The target is a NifU N-terminal domain-containing protein of the NIF iron-sulfur cluster assembly system from Candidatus Woykebacteria, possibly represented by a single domain: MKNIIYREVILDLYRNPKNKGEIKDADFEAKSANPLCGDTIKIQLKMKNSTSLPARQESKVIEKAVFSGSGCVISQASASLICSYITGKKLSEIKKIKSDDIIKLIGVRPSPSRLGCAILSLKALKEVLKNAV

The starting binder is a 121-residue nanobody: DVQLVESGGGLVQPGGSLRLSCAASGFVEAIQHLGWFRQAPGKEREFIGAIHWVIDRAYYEVSEKGRFTISRDNSKNTLYLQMNSLRPEDTAVYYCAAKGAFKISFEFDYWGQGTLVTVSS

The two are predicted to dock like this:
């Protein structure tokens, strides 16, 4: 029962991805790649008040988050979930996201060989956050 | 805490339709999934389907036959189960259940009291 529910959520996100696409005038973007499998994820953010300000960007709210790239079921589903999760949050809130939070969002702990896939989108998000400081 | 209250159960004839409601209240920010289970007498509880609250999309048990549809209202605090072409085998207590946010184990932690659906001539 539990594994069936997890599979249906993950497969649904892979087959009908939410937040997959590109933002033409994104405020921030970054890529990450998994060298073991060749998966790539790019995350783009559009902020409310679409200007890059030198200070106080931590209080800015994410208006839209999208991902693009290629990868396995887990990496695509994880990216879709992260983008939905961070929309409407402040940059200061998403700085606190850790790998365990992504695993909790997915709902199943991946095998050691799949961990890189599961957290690839978080790595891309962390790169985005370096650019936003 | 999250509180879940089902309503809309009752007696219906075979071939009929019924719509169940589940009202969520309390700390609703903790909800990640909200869904429906049922338990017929002497049987194990079975999963019907749920909505991922953040993604706002329904998913169903693989053996689902298209007779049941899960939706929610614009307030996003009420979940519905539309049941069509009902059969005597659908007689059960129907439960609304929620999975809390960020729990690694994929378990539904919050449960309603249930609403009885009886399909009989």
């Amino acid at each position: 029962m539990k594994n069936i529910i997890y599979r249906e959520v993950i497969l649904d996100l892979y087959r009908n991805p939410k937040n997959k696409g590109e933002i033409k005038d994104a405020d921030f973007e970054a890529k990450s790649a998994n060298p073991l499998c060749g998966d790539t994820i790019k995350i783009q953010l559009k902020m409310k008040n679409s200007t890059s300000l030198p200070a106080r960007q931590e209080s800015k709210v994410i208006e839209k988050a999208v991902f693009s790239g290629s990868g396995c079921v887990i990496s695509q589903a994880s990216a879709s979930l992260i983008c939905s999760y961070i929309t409407g949050k402040k940059l200061s809130e998403i700085k606190k996201i850790k790998s365990d939070d992504i695993i909790k969002l997915i709902g199943v702990r991946p095998s050691p060989s799949r961990l890189g896939c599961a957290i690839l989108s978080l790595k891309a998000l962390k790169e985005v956050l370096k650019n936003a400081v | 805490d999250v509180q879940l209250v089902e309503s809309g159960g009752g007696l219906v004839q075979p071939g009929g339709s019924l719509r169940l409601s589940c009202a969520a209240s309390g700390f609703v920010e903790a909800i990640q999934h909200l869904g429906w289970f049922r338990q017929a007498p002497g049987k194990e509880r079975e999963f019907i389907g749920a909505i991922h609250w953040v993604i706002d999309r329904a998913y169903y048990e693989v053996s689902e036959k298209g007779r049941f549809t899960i939706s929610r209202d614009n307030s996003k605090n009420t979940l519905y189960l539309q049941m069509n072409s009902l059969r005597p085998e659908d007689t059960a207590v129907y439960y609304c259940a929620a999975k809390g946010a960020f729990k690694i184990s994929f378990e539904f932690d919050y449960w309603g009291q249930g609403t009885l659906v009886t399909v009989s001539s």

The target site includes helical residues Ile5, Tyr6, Glu8, Val9, Asp12 and Leu13, flanking loops bearing Met1, Asn16 and Lys18, and further helical surface around Tyr85 and Lys104. Numbering is sequential along each chain and follows no antibody scheme, and edits always concern the binder. All structures and effects on binding are computed rather than measured.

## Candidate 1: Ile104→Arg

The starting design cannot be placed reliably on the target, so Ile104 in CDR3 has no assignable contacts. Substituting arginine is computed to be unfavorable. The placement remains uncertain and offers no explanation.

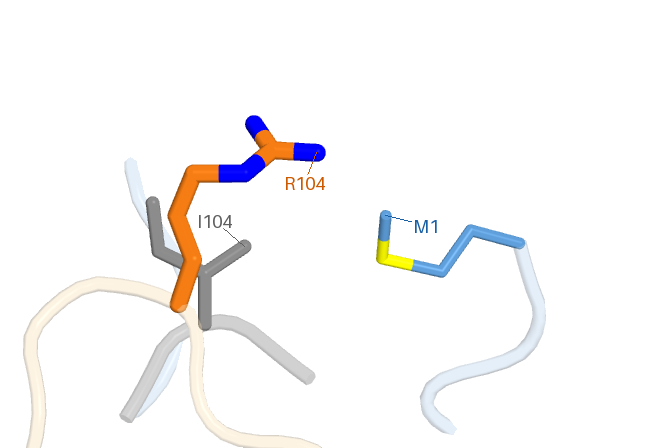
Ile104→Arg near target Met1, with the old binder overlaid on the new pose, the old side chain gray, the new one orange and the target blue. Only one of the repeated predictions is pictured each time, with dashes for its possible hydrogen bonds; only those that persist from model to model count as bonds in the text.

## Candidate 2: Phe102→Val + Lys103→Arg + Glu107→Leu

These CDR3 residues likewise have no defined partners. The candidate comes out behind the start in the prediction. Its pose is also unresolved, and no single edit can be blamed.

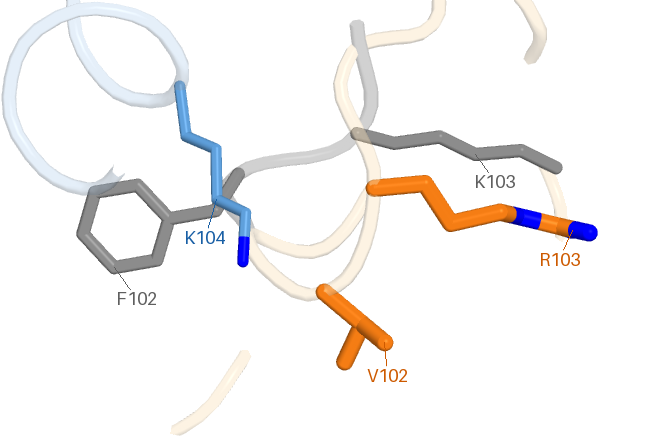
Phe102→Val + Lys103→Arg near target Lys104, with the old binder overlaid on the new pose.

## Candidate 3: His33→Phe

His33 lies in CDR1, its contacts in the start unknown. Phenylalanine is predicted to boost binding greatly, and this becomes the best design so far. The complex now has a defined pose, with Phe33 against target Ile5, Tyr6 and Val9. A nonpolar ring probably suits this hydrophobic helix face better than an imidazole, whose nitrogens are costly to bury without hydrogen-bond partners.

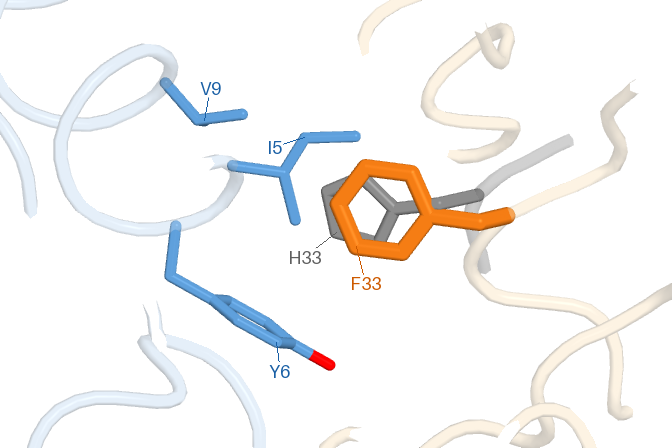
His33→Phe with target Ile5, Tyr6 and Val9.

## Candidate 4: Phe106→Ile

Phe106 in CDR3 rests against target Lys2, Asn3 and Tyr6. Isoleucine leaves predicted binding about level and is not kept. It only grazes Lys2 and Asn3, and binder Arg57 loses target Lys18, so the ring's contacts appear dispensable.

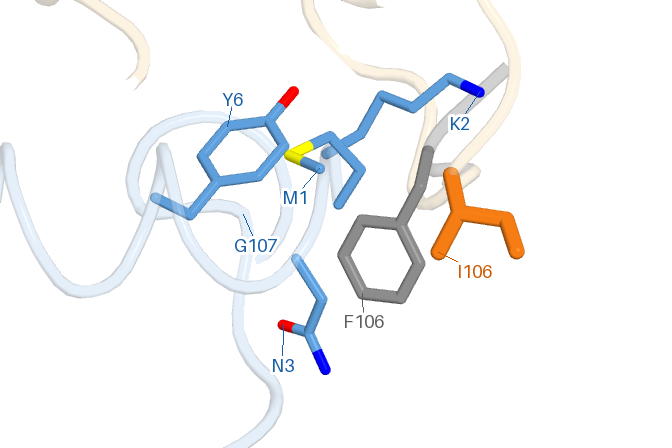
Phe106→Ile with target Lys2, Asn3 and Tyr6.

## Candidate 5: Ala101→Leu

Ala101 in CDR3 has no consistent partner. Leucine is expected to help and is carried forward. It lightly contacts target Tyr85 and Leu105, while binder Phe108 gains target Lys2 and binder Phe47 loses target Met1. The longer side chain may cover additional nonpolar surface, though such light contact is only a partial explanation.

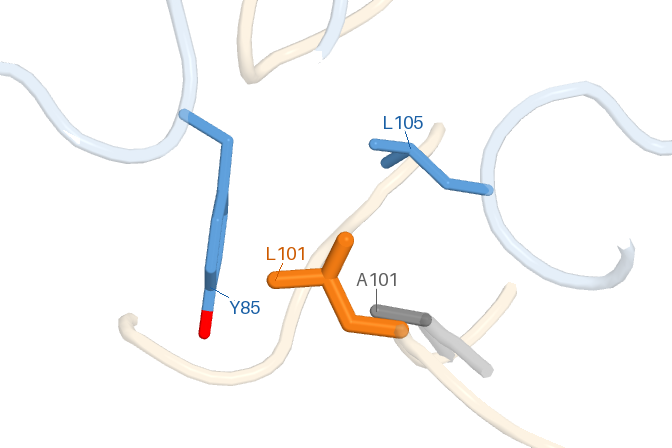
Ala101→Leu with target Tyr85 and Leu105.

## Candidate 6: Tyr59→Gly + Ile104→Leu + Glu107→Arg

Tyr59 in CDR2 lies along target Ile5, Glu8, Val9 and Asp12, hydrogen-bonding to the last. In CDR3, Ile104 brushes target Lys104 and Arg109, and Glu107 forms a salt bridge with target Lys2. The combination is computed to be strongly unfavorable.

Gly59 retains only faint contact with Ile5 and Glu8, Arg107 has no stable partner, and Leu104 leans on target Lys104. Among other shifts, binder Phe33 loses target Val9. Removing the tyrosine and reversing a charge are both plausible costs, but their effects are not separated.

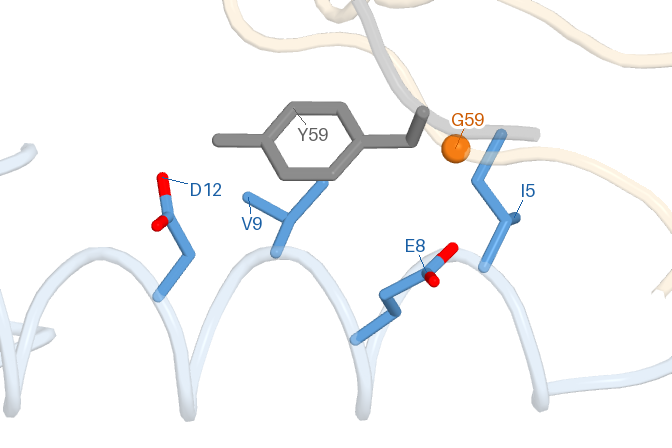
Tyr59→Gly with target Ile5, Glu8, Val9 and Asp12.

## Candidate 7: Ile55→Glu

Ile55 in CDR2 sits against target Leu13 and Lys18, with a backbone hydrogen bond to the latter. Glutamate is predicted to diminish binding sharply, and the binder can no longer be positioned with confidence. A carboxylate is probably poorly accommodated beside Leu13, despite the nearby lysine.

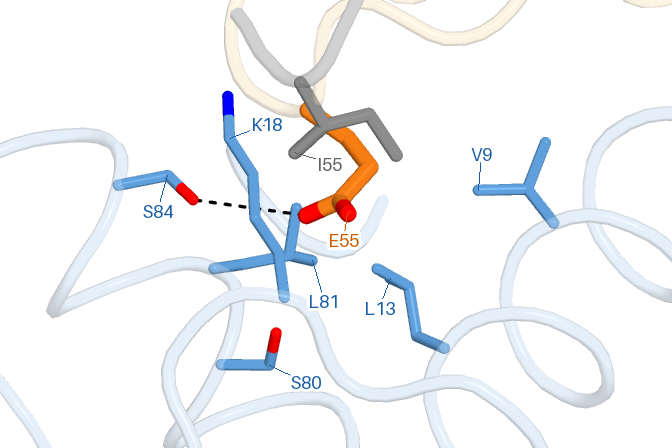
Ile55→Glu with target Val9, Leu13, Lys18 and Leu81.

## Candidate 8: Val54→Ile + Ile104→Asp + Phe106→Pro

Val54 in CDR2 contacts target Ser84 and Tyr85, Ile104 skims target Lys104 and Arg109, and Phe106 meets target Tyr6 and Gly107. The candidate comes out ahead in the prediction, and all three edits join Phe33 and Leu101 in the best design so far.

Ile54 keeps the same partners, Pro106 retains Tyr6, and Asp104 forms a salt bridge with target Lys104, although it also approaches the negative target Asp100. The ion pair, a fuller fit at position 54 or a stiffer CDR3 could each contribute.

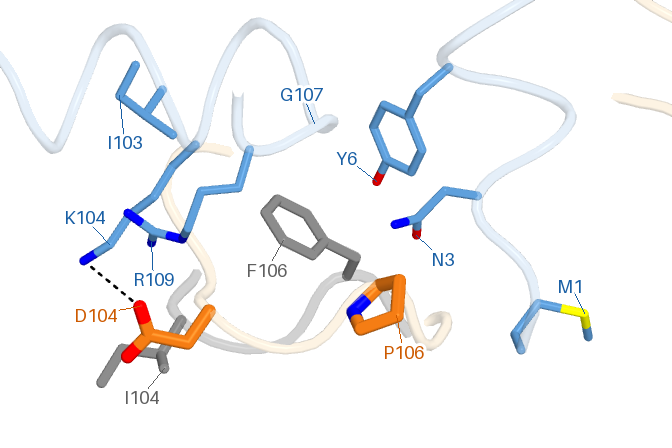
Phe106→Pro + Ile104→Asp with target Tyr6, Lys104, Gly107 and Arg109.

## Candidate 9: His52→Gln

His52 in CDR2 touches target Val9. Glutamine is computed to be roughly neutral, so histidine stays. Gln52 preserves the contact and binder Phe47 regains target Met1, suggesting that a ring is not required here.

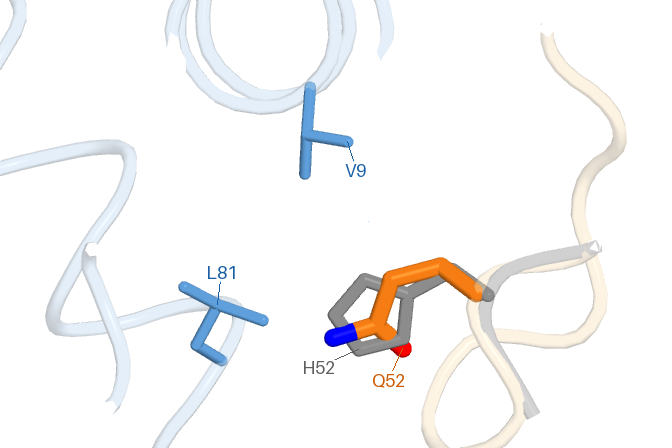
His52→Gln with target Val9 and Leu81.

## Candidate 10: Pro106→Arg

Pro106 rests on target Tyr6. Arginine makes little predicted difference and is not adopted. It contacts target Tyr6 and Asn3 and hydrogen-bonds to Asn3, a gain that may be offset by the cost of ordering a long side chain.

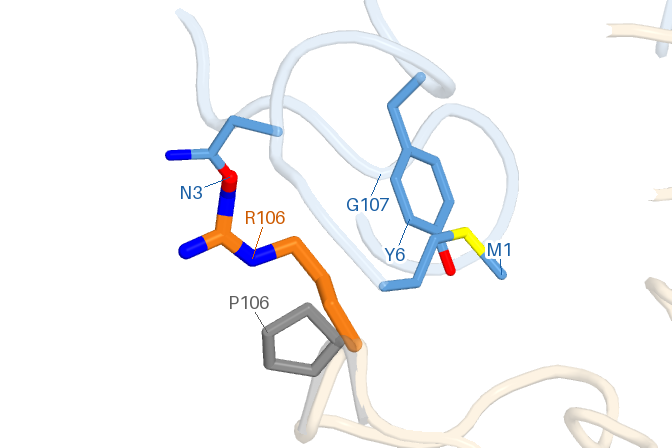
Pro106→Arg with target Asn3 and Tyr6.

## Candidate 11: Arg57→Phe

Arg57 in CDR2 forms a salt bridge with target Asp12, hydrogen-bonds to the backbone of target Asn16, and lies against Asn16 and Lys18. Phenylalanine is expected to hurt. Its ring settles instead on target Glu8, Val9 and Asp12, and the accompanying rearrangement costs binder Ile55 its backbone hydrogen bond. Nonpolar contact apparently cannot replace arginine's polar interactions at this acidic patch.

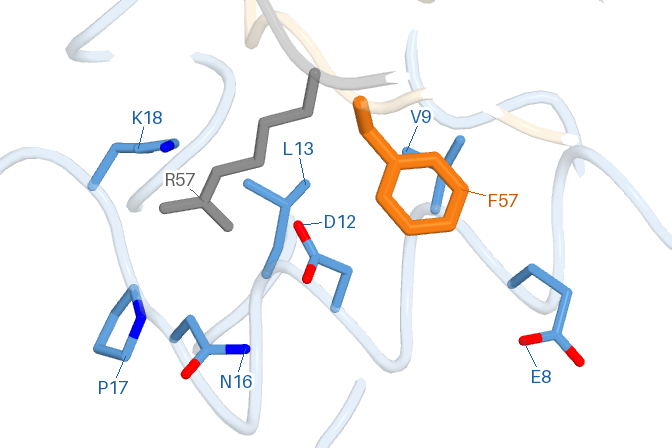
Arg57→Phe with target Glu8, Val9, Asp12, Asn16 and Lys18.

## Candidate 12: Gln32→Glu

Gln32 in CDR1 hydrogen-bonds to the backbone of target Leu105. With glutamate the prediction is essentially unchanged, and glutamine is retained. Glu32 bonds to target Tyr6 instead, perhaps an even exchange. Added contacts elsewhere, including a salt bridge from binder Glu107 to target Lys2, bring no evident net benefit.

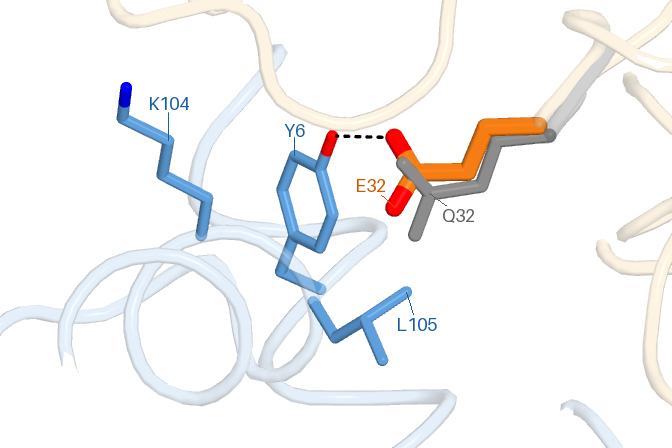
Gln32→Glu with target Tyr6, Lys104 and Leu105.

## Candidate 13: Glu107→Tyr

In the best design so far, Glu107 only just reaches target Met1. Tyrosine comes out about level in the prediction and is set aside. It lies against target Lys2, a peripheral contact that seems to add little.

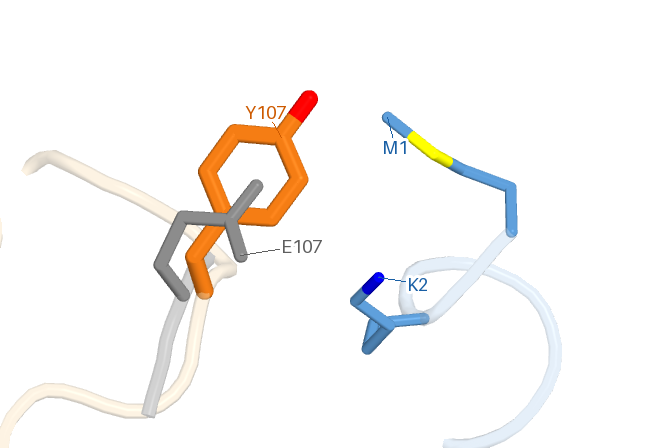
Glu107→Tyr with target Met1 and Lys2.

## Candidate 14: Asp56→Asn

Asp56 in CDR2 makes no persistent contact with the target. Asparagine is expected neither to help nor to hurt, and aspartate remains. Asn56 is equally unengaged, which probably explains why the charge matters so little.

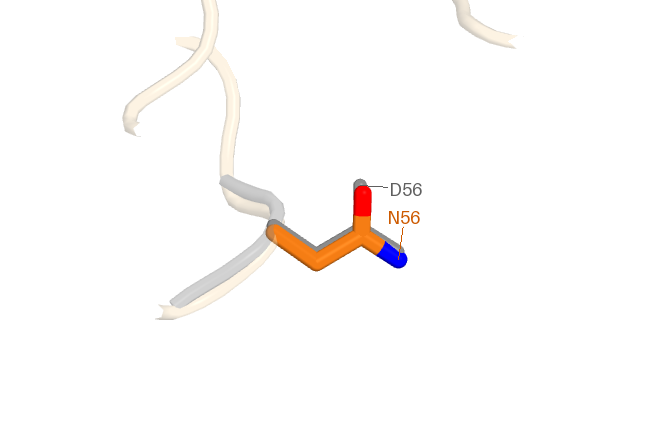
Asp56→Asn, with no target residue close enough to draw.

## Candidate 15: Ile55→Val

Ile55 still contacts target Leu13 and Lys18. Shortening it to valine is computed to be about neutral, and isoleucine stays. Val55 gives up packing with Lys18 but keeps Leu13 and the backbone hydrogen bond. Alongside the glutamate result, this suggests that nonpolar character matters more than exact length.

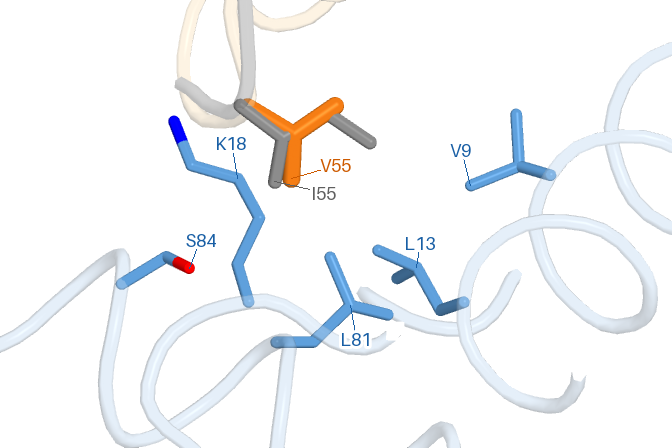
Ile55→Val with target Val9, Leu13, Lys18 and Leu81.

## Candidate 16: Ala50→Tyr + Phe102→Asn + Glu107→Thr

Ala50 in CDR2 grazes target Ile5, Phe102 lies against target Tyr85, Asp101 and Leu105, and Glu107 brushes target Met1. Together the edits are predicted to diminish binding and are not kept.

Tyr50 contacts target Ile5 and Val9 and hydrogen-bonds to Glu8 and the Ile5 backbone, whereas Asn102 and Thr107 disengage. Losing the Phe102 ring is a plausible cause. Tyr50 may also crowd its neighbors, since binder Tyr59 loses target Ile5, and binder Ile55 and Arg57 lose packing with target Lys18.

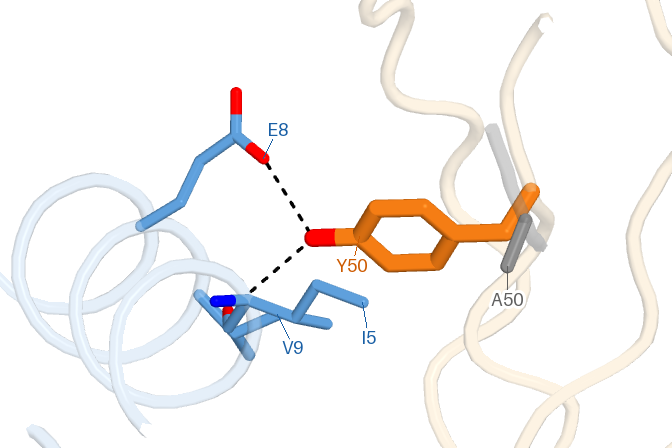
Ala50→Tyr with target Ile5, Glu8 and Val9.

## The resulting interface

The best design overall is candidate 8, which carries His33→Phe + Val54→Ile + Ala101→Leu + Ile104→Asp + Phe106→Pro and comes out far ahead of the start in the prediction, with a confidently modelled interface: DVQLVESGGGLVQPGGSLRLSCAASGFVEAIQFLGWFRQAPGKEREFIGAIHWIIDRAYYEVSEKGRFTISRDNSKNTLYLQMNSLRPEDTAVYYCAAKGLFKDSPEFDYWGQGTLVTVSS

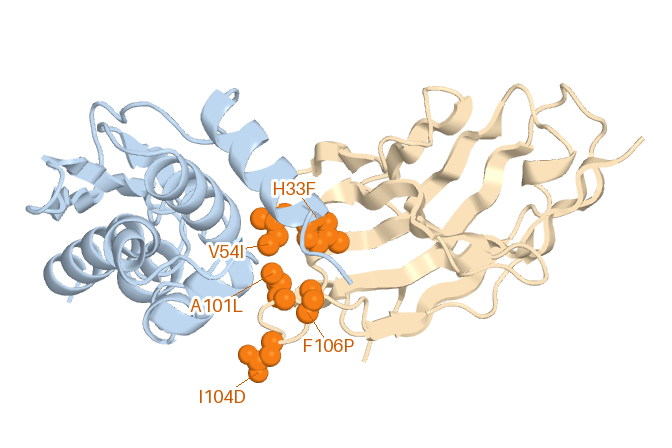
The final complex, with the target pale blue, the binder pale orange and side chains that differ from the start as orange spheres.

The predictions favor a binder that covers the target's hydrophobic helix face from Ile5 to Leu13, using phenylalanine at position 33 and isoleucine or valine at 55. They favor Arg57 as a partner for target Asp12 and Asn16, and Leu101 near target Tyr85 and Leu105. Binder Tyr59 and Phe102 also appear to carry the interface, and Ile54, Asp104 and Pro106 are favored as a set, although the evidence for these five comes from combined edits. Binder positions 32, 52, 56, 106 and 107 tolerate the single substitutions tried, even though some alter the contacts. The predictions argue against an acidic residue at 55, against trading Arg57 for a nonpolar ring and, less directly, against removing the aromatic side chains at 59 and 102.